Designing a minibinder against HisH

The target is HisH, the glutamine-hydrolysing subunit of imidazole glycerol phosphate synthase.

Target sequence: MTRIALLDYGMGNLHSAAKALEYVGATVDVTNDPKLIAQADKIVFPGVGAMRDCMQGMHAAGIDDVVKNAAFNKPVLAICVGMQALMQTSEENGGVDALGIFEGVVKHFPEMDGLKVPHMGWNQVQQSDPNHPMWKNIDQDTRFYFVHSYYVEPKDSHIIAATCDYGVNFCTALHKDNLFATQFHPEKSHTAGLQLLKNFVEWNI

Starting binder, 71 residues: SQLARMSEDEQDDAFNELFQKLPDILNASPNYEDVDRDALIDAFREVGLNDEDDIEEVFEEYYDDFIARVQ

Computed backbone of the complex, before any changes:
């Protein structure tokens, strides 16, 4: 049975993510303990709320280096602010330095007539590489749950795993080697969200 | 439950419409315990959700997201 460390740095609805991962067949440790993280088969890197608070929480928990190291040596799923934290910087809070795992920035949505910020609701996701294992049994244009005011703009377009339209066409997933990241919340996205989490649990890399 | 009988496309459409109405209700009563339950039930009914257990389940699931949007 796959053991997943769900990273706990004081930010995120960890209960919903843990229950969804257990439902699809994982054993889940909700933890910031480096020993449990090192023993886990895979990592889930969540995040909600303000980017500055997430970065401060990671630093206080001592897990920023743990996340950077895990991104290169075991499967990682980053969710929402966890995806944004992979960039170099965010415009949020007047500017926040993030983990810098990938070159790129996190930007606020522009003012858009007839569209509210934050982007909140179910919206269609366009997969860049439908053959990636994480998309197994998930159709193109499947809806996932979004709640965010900022989006990532990576420098390297090859790491874009999916896009979404909300006034702008924006990057909503990243993929690189053992890392996958989503702006949307698979733990809150009905059957398709559970399928994505099952694909992560079963991902052989 | 009523949710269990709806297709996911039907749920998504209903929730997207509902989520346009909820910020106004929450802005008037931003504490969970103070939310006007009659207004909440009316908003759910307008999108076709009438089962009170389903209404409470949906509201509890997404409440924190709505509070972040209102503030």
């Amino acid at each position: 049975m796959t053991r997943i460390a769900l990273l706990d740095y004081g930010m995120g609805n960890l209960h919903s993510a843990a229950k969804a991962l257990e439902y699809v067949g994982a054993t889940v440790d909700v933890t910031n303990d480096p020993k449990l993280i090192a023993q886990a088969d895979k990592i889930v890197f969540p995040g909600v709320g303000a980017m500055r608070d997430c970065m401060q929480g990671m630093h206080a928990a001592g897990i920023d280096d743990v996340v950077k190291n895990a991104a290169f040596n075991k499967p990682v799923l980053a969710i929402c602010v966890g995806m944004q934290a992979l960039m170099q910087t965010s415009e949020e809070n007047g500017g926040v330095d993030a983990l810098g795992i990938f070159e790129g920035v996190v930007k606020h949505f522009p003012e858009m007539d007839g569209l509210k910020v934050p982007h909140m609701g179910w919206n269609q996701v366009q997969q860049s590489d439908p053959n990636h294992p994480m998309w197994k049994n998930i159709d193109q244009d499947t809806r996932f749950y979004f709640v965010h005011s900022y989006y990532v703009e990576p420098k390297d377009s090859h790491i874009i795993a999916a896009t979404c339209d909300y006034g702008v066409n924006f990057c909503t997933a990243l993929h690189k080697d053992n890392l996958f990241a989503t702006q949307f919340h698979p733990e809150k996205s009905h059957t398709a969200g559970l399928q994505l989490l099952k694909n992560f649990v079963e991902w052989n890399i | 439950s009523q949710l269990a009988r709806m297709s996911e496309d039907e749920q998504d459409d209903a929730f997207n419409e509902l989520f346009q109405k909820l910020p106004d209700i929450l802005n008037a009563s931003p504490n969970y315990e103070d939310v006007d339950r009659d207004a909440l039930i009316d908003a759910f009914r307008e999108v076709g959700l009438n089962d009170e257990d389903d209404i409470e389940e949906v509201f509890e699931e997404y409440y924190d997201d709505f509070i972040a949007r209102v503030q």

The site on HisH spans strand residues Met120, Trp122, Arg143, Tyr145 and Val147, loop residues such as Lys116, Pro118, Lys188 and His190, and the helical Thr191. The binder faces it with its first and third helices. All structures and binding outcomes here are computational estimates, and none has been measured. Each design is made from the running best, initially the starting binder, and compared with it.

1. In the binder's first helix, Asp12 lies against target Trp122 and Arg143, forming a salt bridge with the arginine and a hydrogen bond with His190. Is the D12I variant predicted to bind worse than the running best? No, it ranks better, and D12I is carried forward. Ile12 gives up the polar bonds but still rests on Trp122 and Arg143. A hydrophobic side chain probably suits the indole ring and the arginine's aliphatic stem better than a carboxylate does.

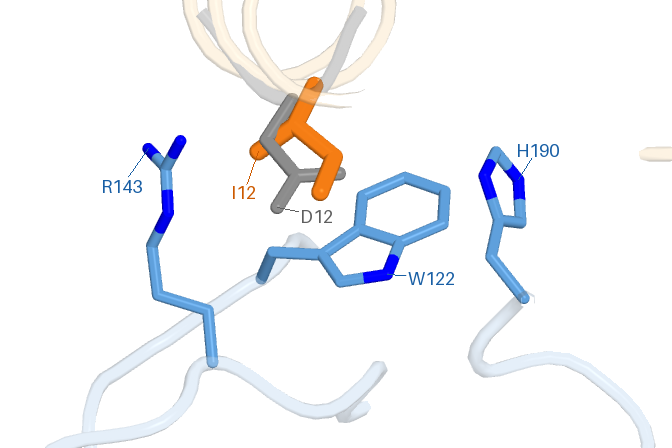
D12I beside target Trp122, Arg143 and His190, with the old side chain gray, the new one orange and target residues blue. Throughout, dashed lines are the polar contacts of just the one model drawn; some don't hold up in repeat predictions, and the text doesn't count them.

2. D9S and D65W come together. Binder Asp9 pairs with target Arg143, while Asp65, in the third helix, hydrogen-bonds to Tyr145, touches Val147 and pairs with Lys188. Is it correct to say that this design outperforms the running best in predicted binding? No, it underperforms. Ser9 only grazes Arg143, Trp65 trades the polar bonds for packing against Pro118, Met120 and Val147, and the binder shifts position. The lost salt bridges may matter, but neither mutation can be blamed alone.

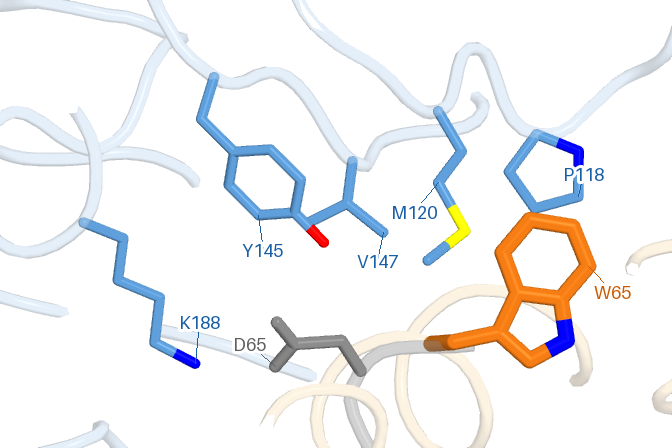
D65W with target Pro118, Met120, Tyr145, Val147 and Lys188.

3. Binder Asp13 also forms a salt bridge with target Arg143, whereas Val70, in the third helix, has no lasting contact. Would D13Y with V70F be considered affinity-maturing? No, the pair erodes predicted affinity. Phe70 reaches target Pro118, but Tyr13 finds no steady partner, and binder Asp9 and Ile12 also lose hold of Arg143. That disruption plausibly outweighs the added packing, though the mutations are not separated.

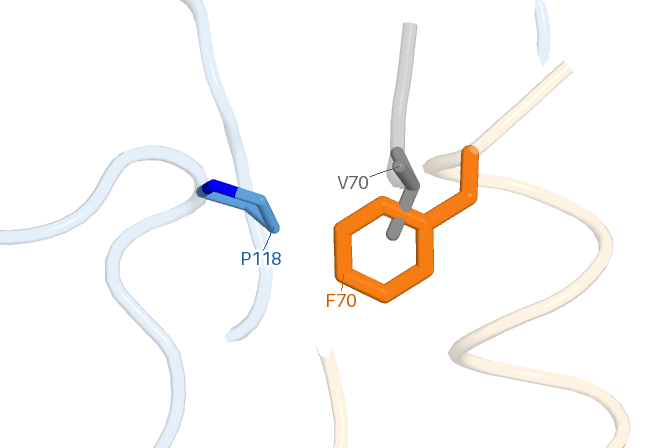
V70F with target Pro118.

4. D65A alone removes the binder carboxylate that bonds to target Tyr145 and Lys188 beside Val147. Is this variant expected to bind worse than the running best? Yes, worse. Ala65 keeps only the Val147 contact. Since the designs with alanine and tryptophan both fall behind, this position probably depends on its hydrogen bond and salt bridge.

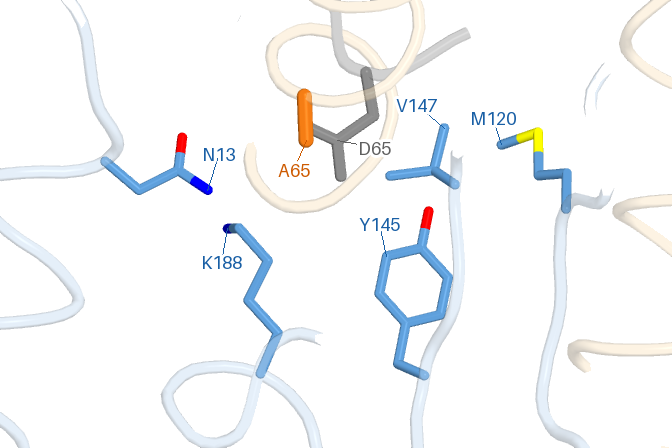
D65A with target Met120, Tyr145, Val147 and Lys188.

5. Early in the first helix, binder Glu8 lies against target His190 and Thr191, hydrogen-bonding to the threonine's backbone and side chain. Does E8N outperform the running best in modelled binding? No, it falls short. Asn8 hardly reaches either residue, and new hydrogen bonds from binder Tyr62 to target Lys188 and His190 do not compensate. Glutamate's length, and perhaps its charge, seems necessary here.

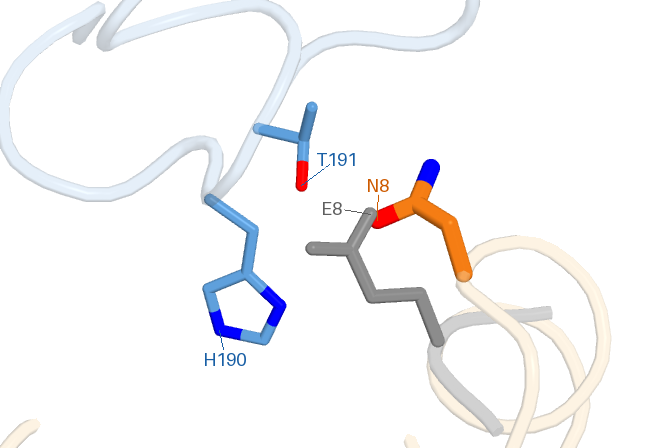
E8N with target His190 and Thr191.

6. Binder Arg69, late in the third helix, rests on target Pro118. Would R69Q count as an affinity-maturing mutation? No, predicted affinity stays about flat, so Arg69 remains. Gln69 touches Pro118, Val147 and His148 and hydrogen-bonds to Ser149. These extra contacts bring no clear gain, perhaps because the amide gives up comparable bonds to water.

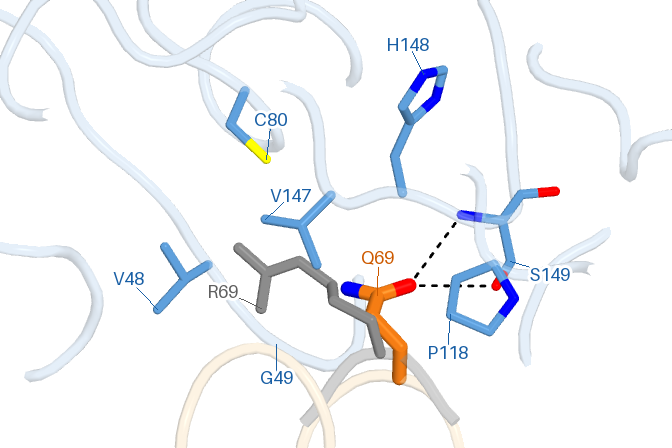
R69Q with target Pro118, Val147, His148 and Ser149.

7. In the middle of the first helix, binder Asn16 sits against target Trp122 and hydrogen-bonds to its backbone. Is N16Q predicted to bind worse than the running best? Yes, far worse. Gln16 makes the same kinds of contact, while elsewhere binder Glu61 gains a salt bridge to target Lys188 and binder Gln20 loses its backbone bond to Lys116. The contacts do not explain so large a drop; the extra methylene may strain a close fit.

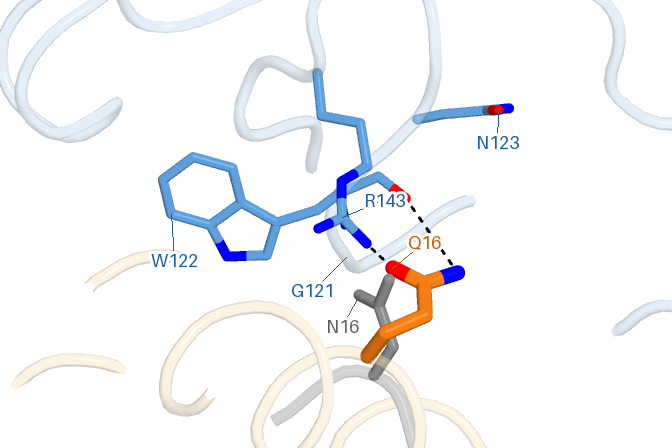
N16Q with target Gly121, Trp122, Asn123 and Arg143.

8. Binder Pro23, further along the first helix, makes no consistent contact with the target. Is it correct to say that P23L outperforms the running best? Yes, it is predicted to bind better, and it joins D12I. Leu23 settles against target Lys116, Pro118 and Met120, and binder Gln20 now bonds to Lys116 through its side chain instead of its backbone. Leucine probably covers an unused nonpolar patch, and replacing proline may also steady the helix.

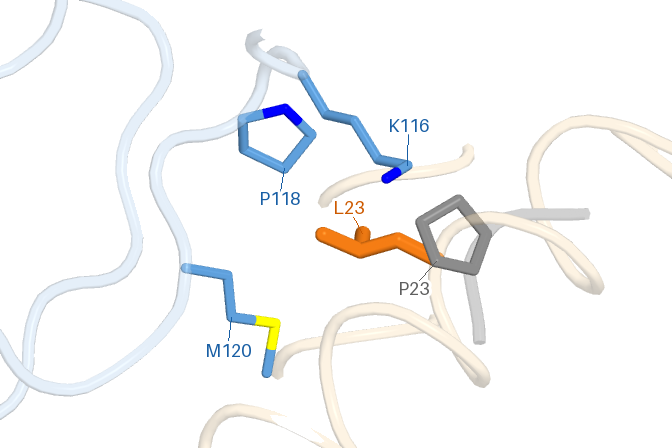
P23L with target Lys116, Pro118 and Met120.

9. Binder Ile12 rests on target Trp122 and Arg143. Would I12W be expected to mature affinity? No, it erodes predicted affinity sharply. Trp12 touches the same residues, but binder Glu8 loses its packing with His190, Asp9 its salt bridge with Arg143, and Leu23 its contact with Lys116. The large ring probably pushes the helix out of its seat.

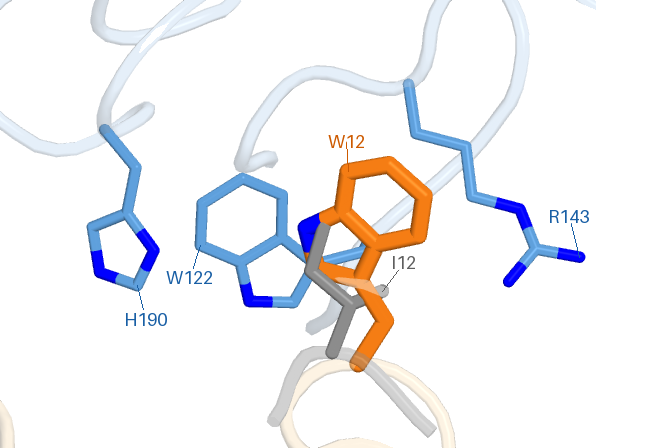
I12W with target Trp122, Arg143 and His190.

10. Binder Gln20, in the first helix, hydrogen-bonds to target Lys116. Is Q20A worse at binding than the running best? No, the predictions are comparable, and Gln20 stays. Ala20 only brushes the lysine, suggesting that the hydrogen bond contributes little, as is common where water competes for polar groups.

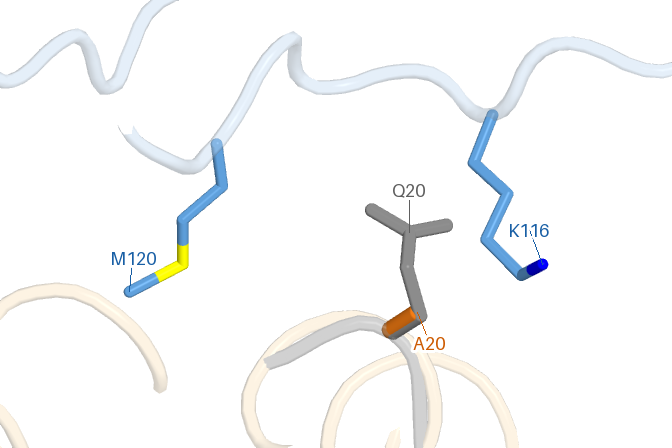
Q20A with target Lys116 and Met120.

11. A helical turn away, binder Asp24 forms a salt bridge with the same Lys116. Does D24E outperform the running best in predicted binding? No, it is on par and is not kept. Glu24 touches the lysine without the salt bridge, and binder Gln20 and Leu23 lose their contacts with it. The exact arrangement around this flexible target side chain seems unimportant.

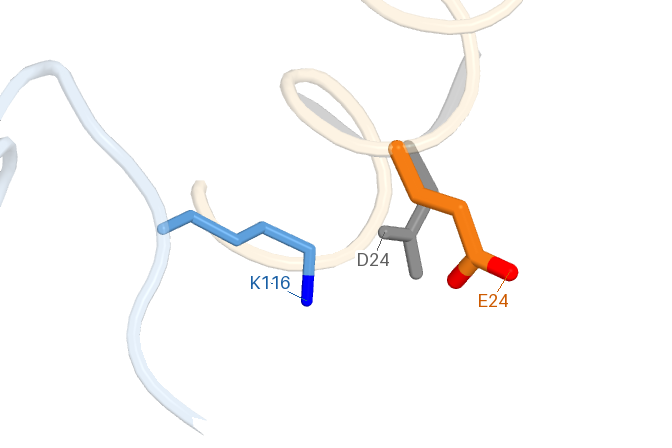
D24E with target Lys116.

12. In the running best, binder Arg69 now only skims target Pro118 and Ser149. Would R69K be considered affinity-maturing? No, computed affinity is about level, and arginine stays. Lys69 lies against Pro118, Val147 and His148, but as with glutamine, more contact from a long polar side chain yields no evident benefit.

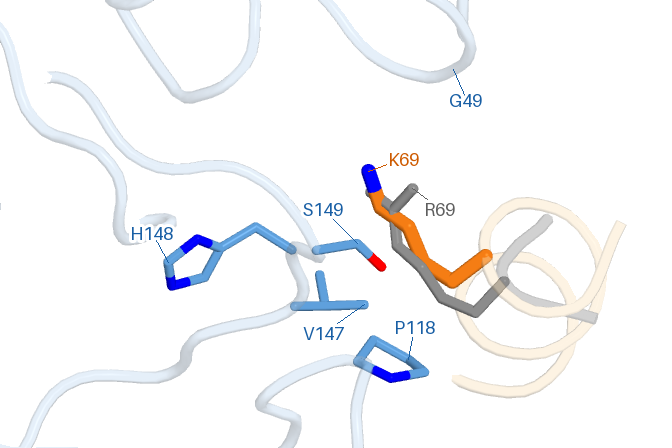
R69K with target Pro118, Val147, His148 and Ser149.

13. Binder Tyr62, in the third helix, leans on target Tyr145. Is Y62A predicted to bind worse than the running best? No, they are comparable, and the running best is unchanged. Ala62 scarcely reaches Met120, and binder Gln20, Glu61 and Phe66 lose contacts, but binder Phe19 gains packing against target Gly121 and Trp122. This rearrangement may offset the missing ring.

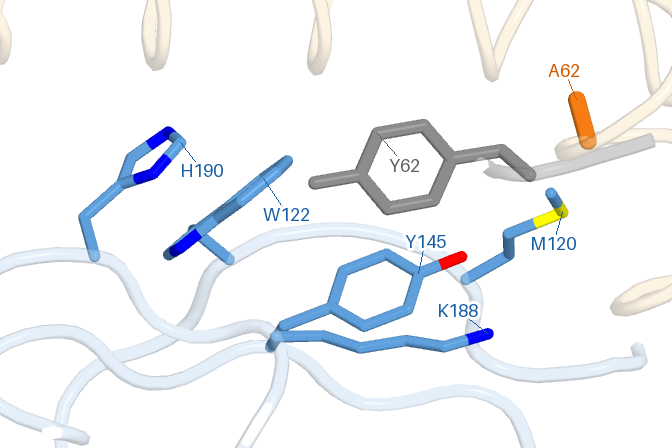
Y62A with target Met120, Trp122, Tyr145 and Lys188.

14. I12F and N16K change binder Ile12, which touches target Trp122 and Arg143, and Asn16, which bonds to the Trp122 backbone. Is it correct to say that this design outperforms the running best? No, its predicted binding is far worse. The binder cannot be placed reliably, so its contacts are unknown. Either mutation could be responsible, since enlarging each position separately, in I12W and N16Q, is also very costly.

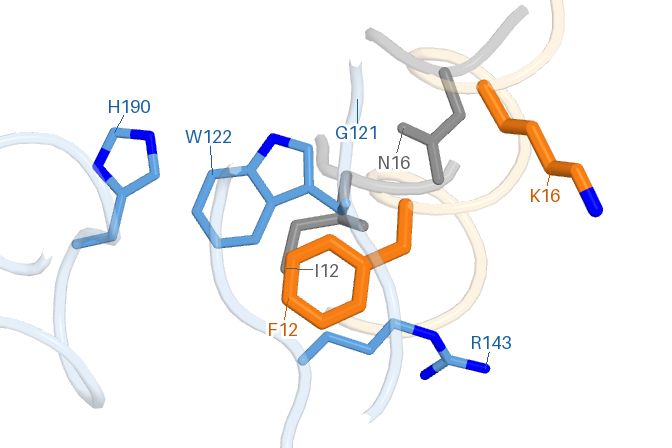
I12F and N16K with target Gly121, Trp122, Arg143 and His190.

15. I12V trims a carbon from the binder side chain that meets target Trp122 and Arg143. Would it mature affinity? No, predicted affinity stays roughly flat, and Ile12 is retained. Val12 touches the same residues, suggesting that a compact, branched hydrophobic side chain is enough.

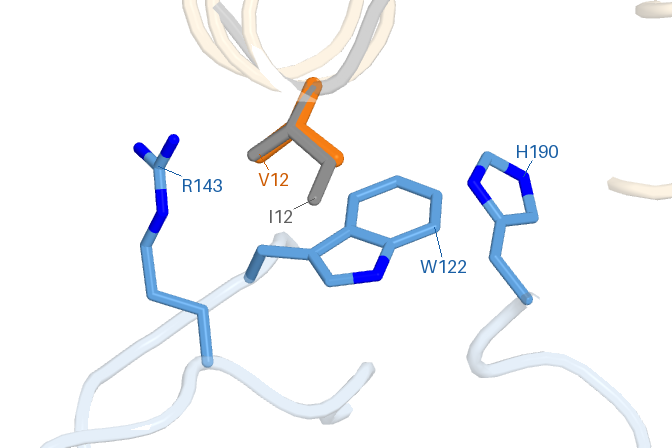
I12V with target Trp122, Arg143 and His190.

16. Y62A and R69A together shorten binder Tyr62, which rests on target Tyr145, and Arg69, which grazes Pro118 and Ser149. Is this design expected to bind worse than the running best? No, it ranks better, and both mutations are kept. Ala62 makes little contact, while Ala69 fits against Pro118, Val147 and His148 and bonds through its backbone to Ser149. Binder Glu61 swaps a backbone bond to Lys188 for a salt bridge. Because Y62A alone is neutral, R69A makes the difference here, though it may need Ala62. Glutamine and lysine reach similar partners without benefit, so alanine's advantage may be letting the helix sit closer with no long polar side chain to accommodate.

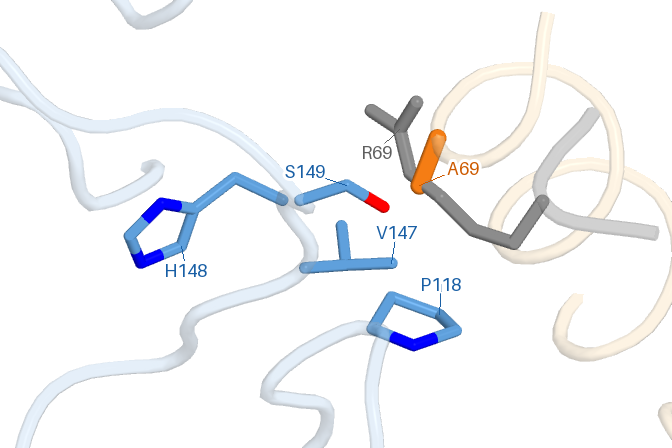
R69A with target Pro118, Val147, His148 and Ser149.

The best design overall is design 16, carrying D12I, P23L, Y62A and R69A. It is predicted to bind far better than the starting binder, and its interface is modelled with confidence.

Its sequence: SQLARMSEDEQIDAFNELFQKLLDILNASPNYEDVDRDALIDAFREVGLNDEDDIEEVFEEAYDDFIAAVQ

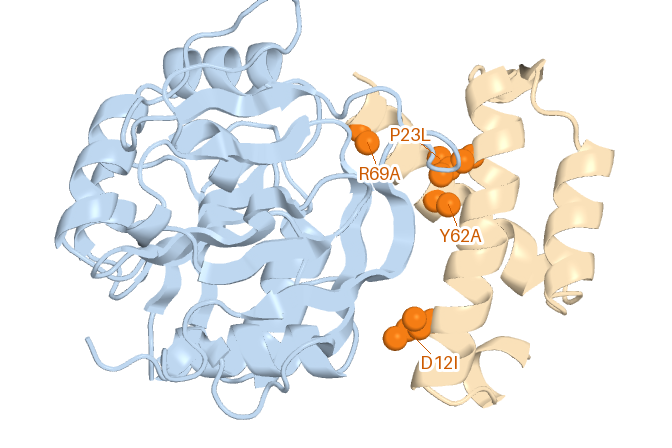
The whole final complex, with the target pale blue, the binder pale orange and the side chains that differ from the start as orange spheres.

On the binder's first helix, the predictions favor isoleucine or valine at position 12 against target Trp122 and Arg143, asparagine at 16 for the Trp122 backbone, and leucine at 23 over Pro118 and Met120. Binder Phe19 packs between them, though it is never varied. On the third helix they favor alanine at 69, tested only alongside alanine at 62.

Around this packing, they favor acidic binder residues: Glu8 for target Thr191, Asp65 for Tyr145 and Lys188, and probably Asp9 and Asp13 for Arg143, although those two change only in paired mutations. Binder positions 20 and 24 tolerate the substitutions tried. The predictions argue against aromatic bulk at 12, longer side chains at 16 and removing the acids at 8 and 65, and they give no reason to prefer a design merely because it touches more of HisH.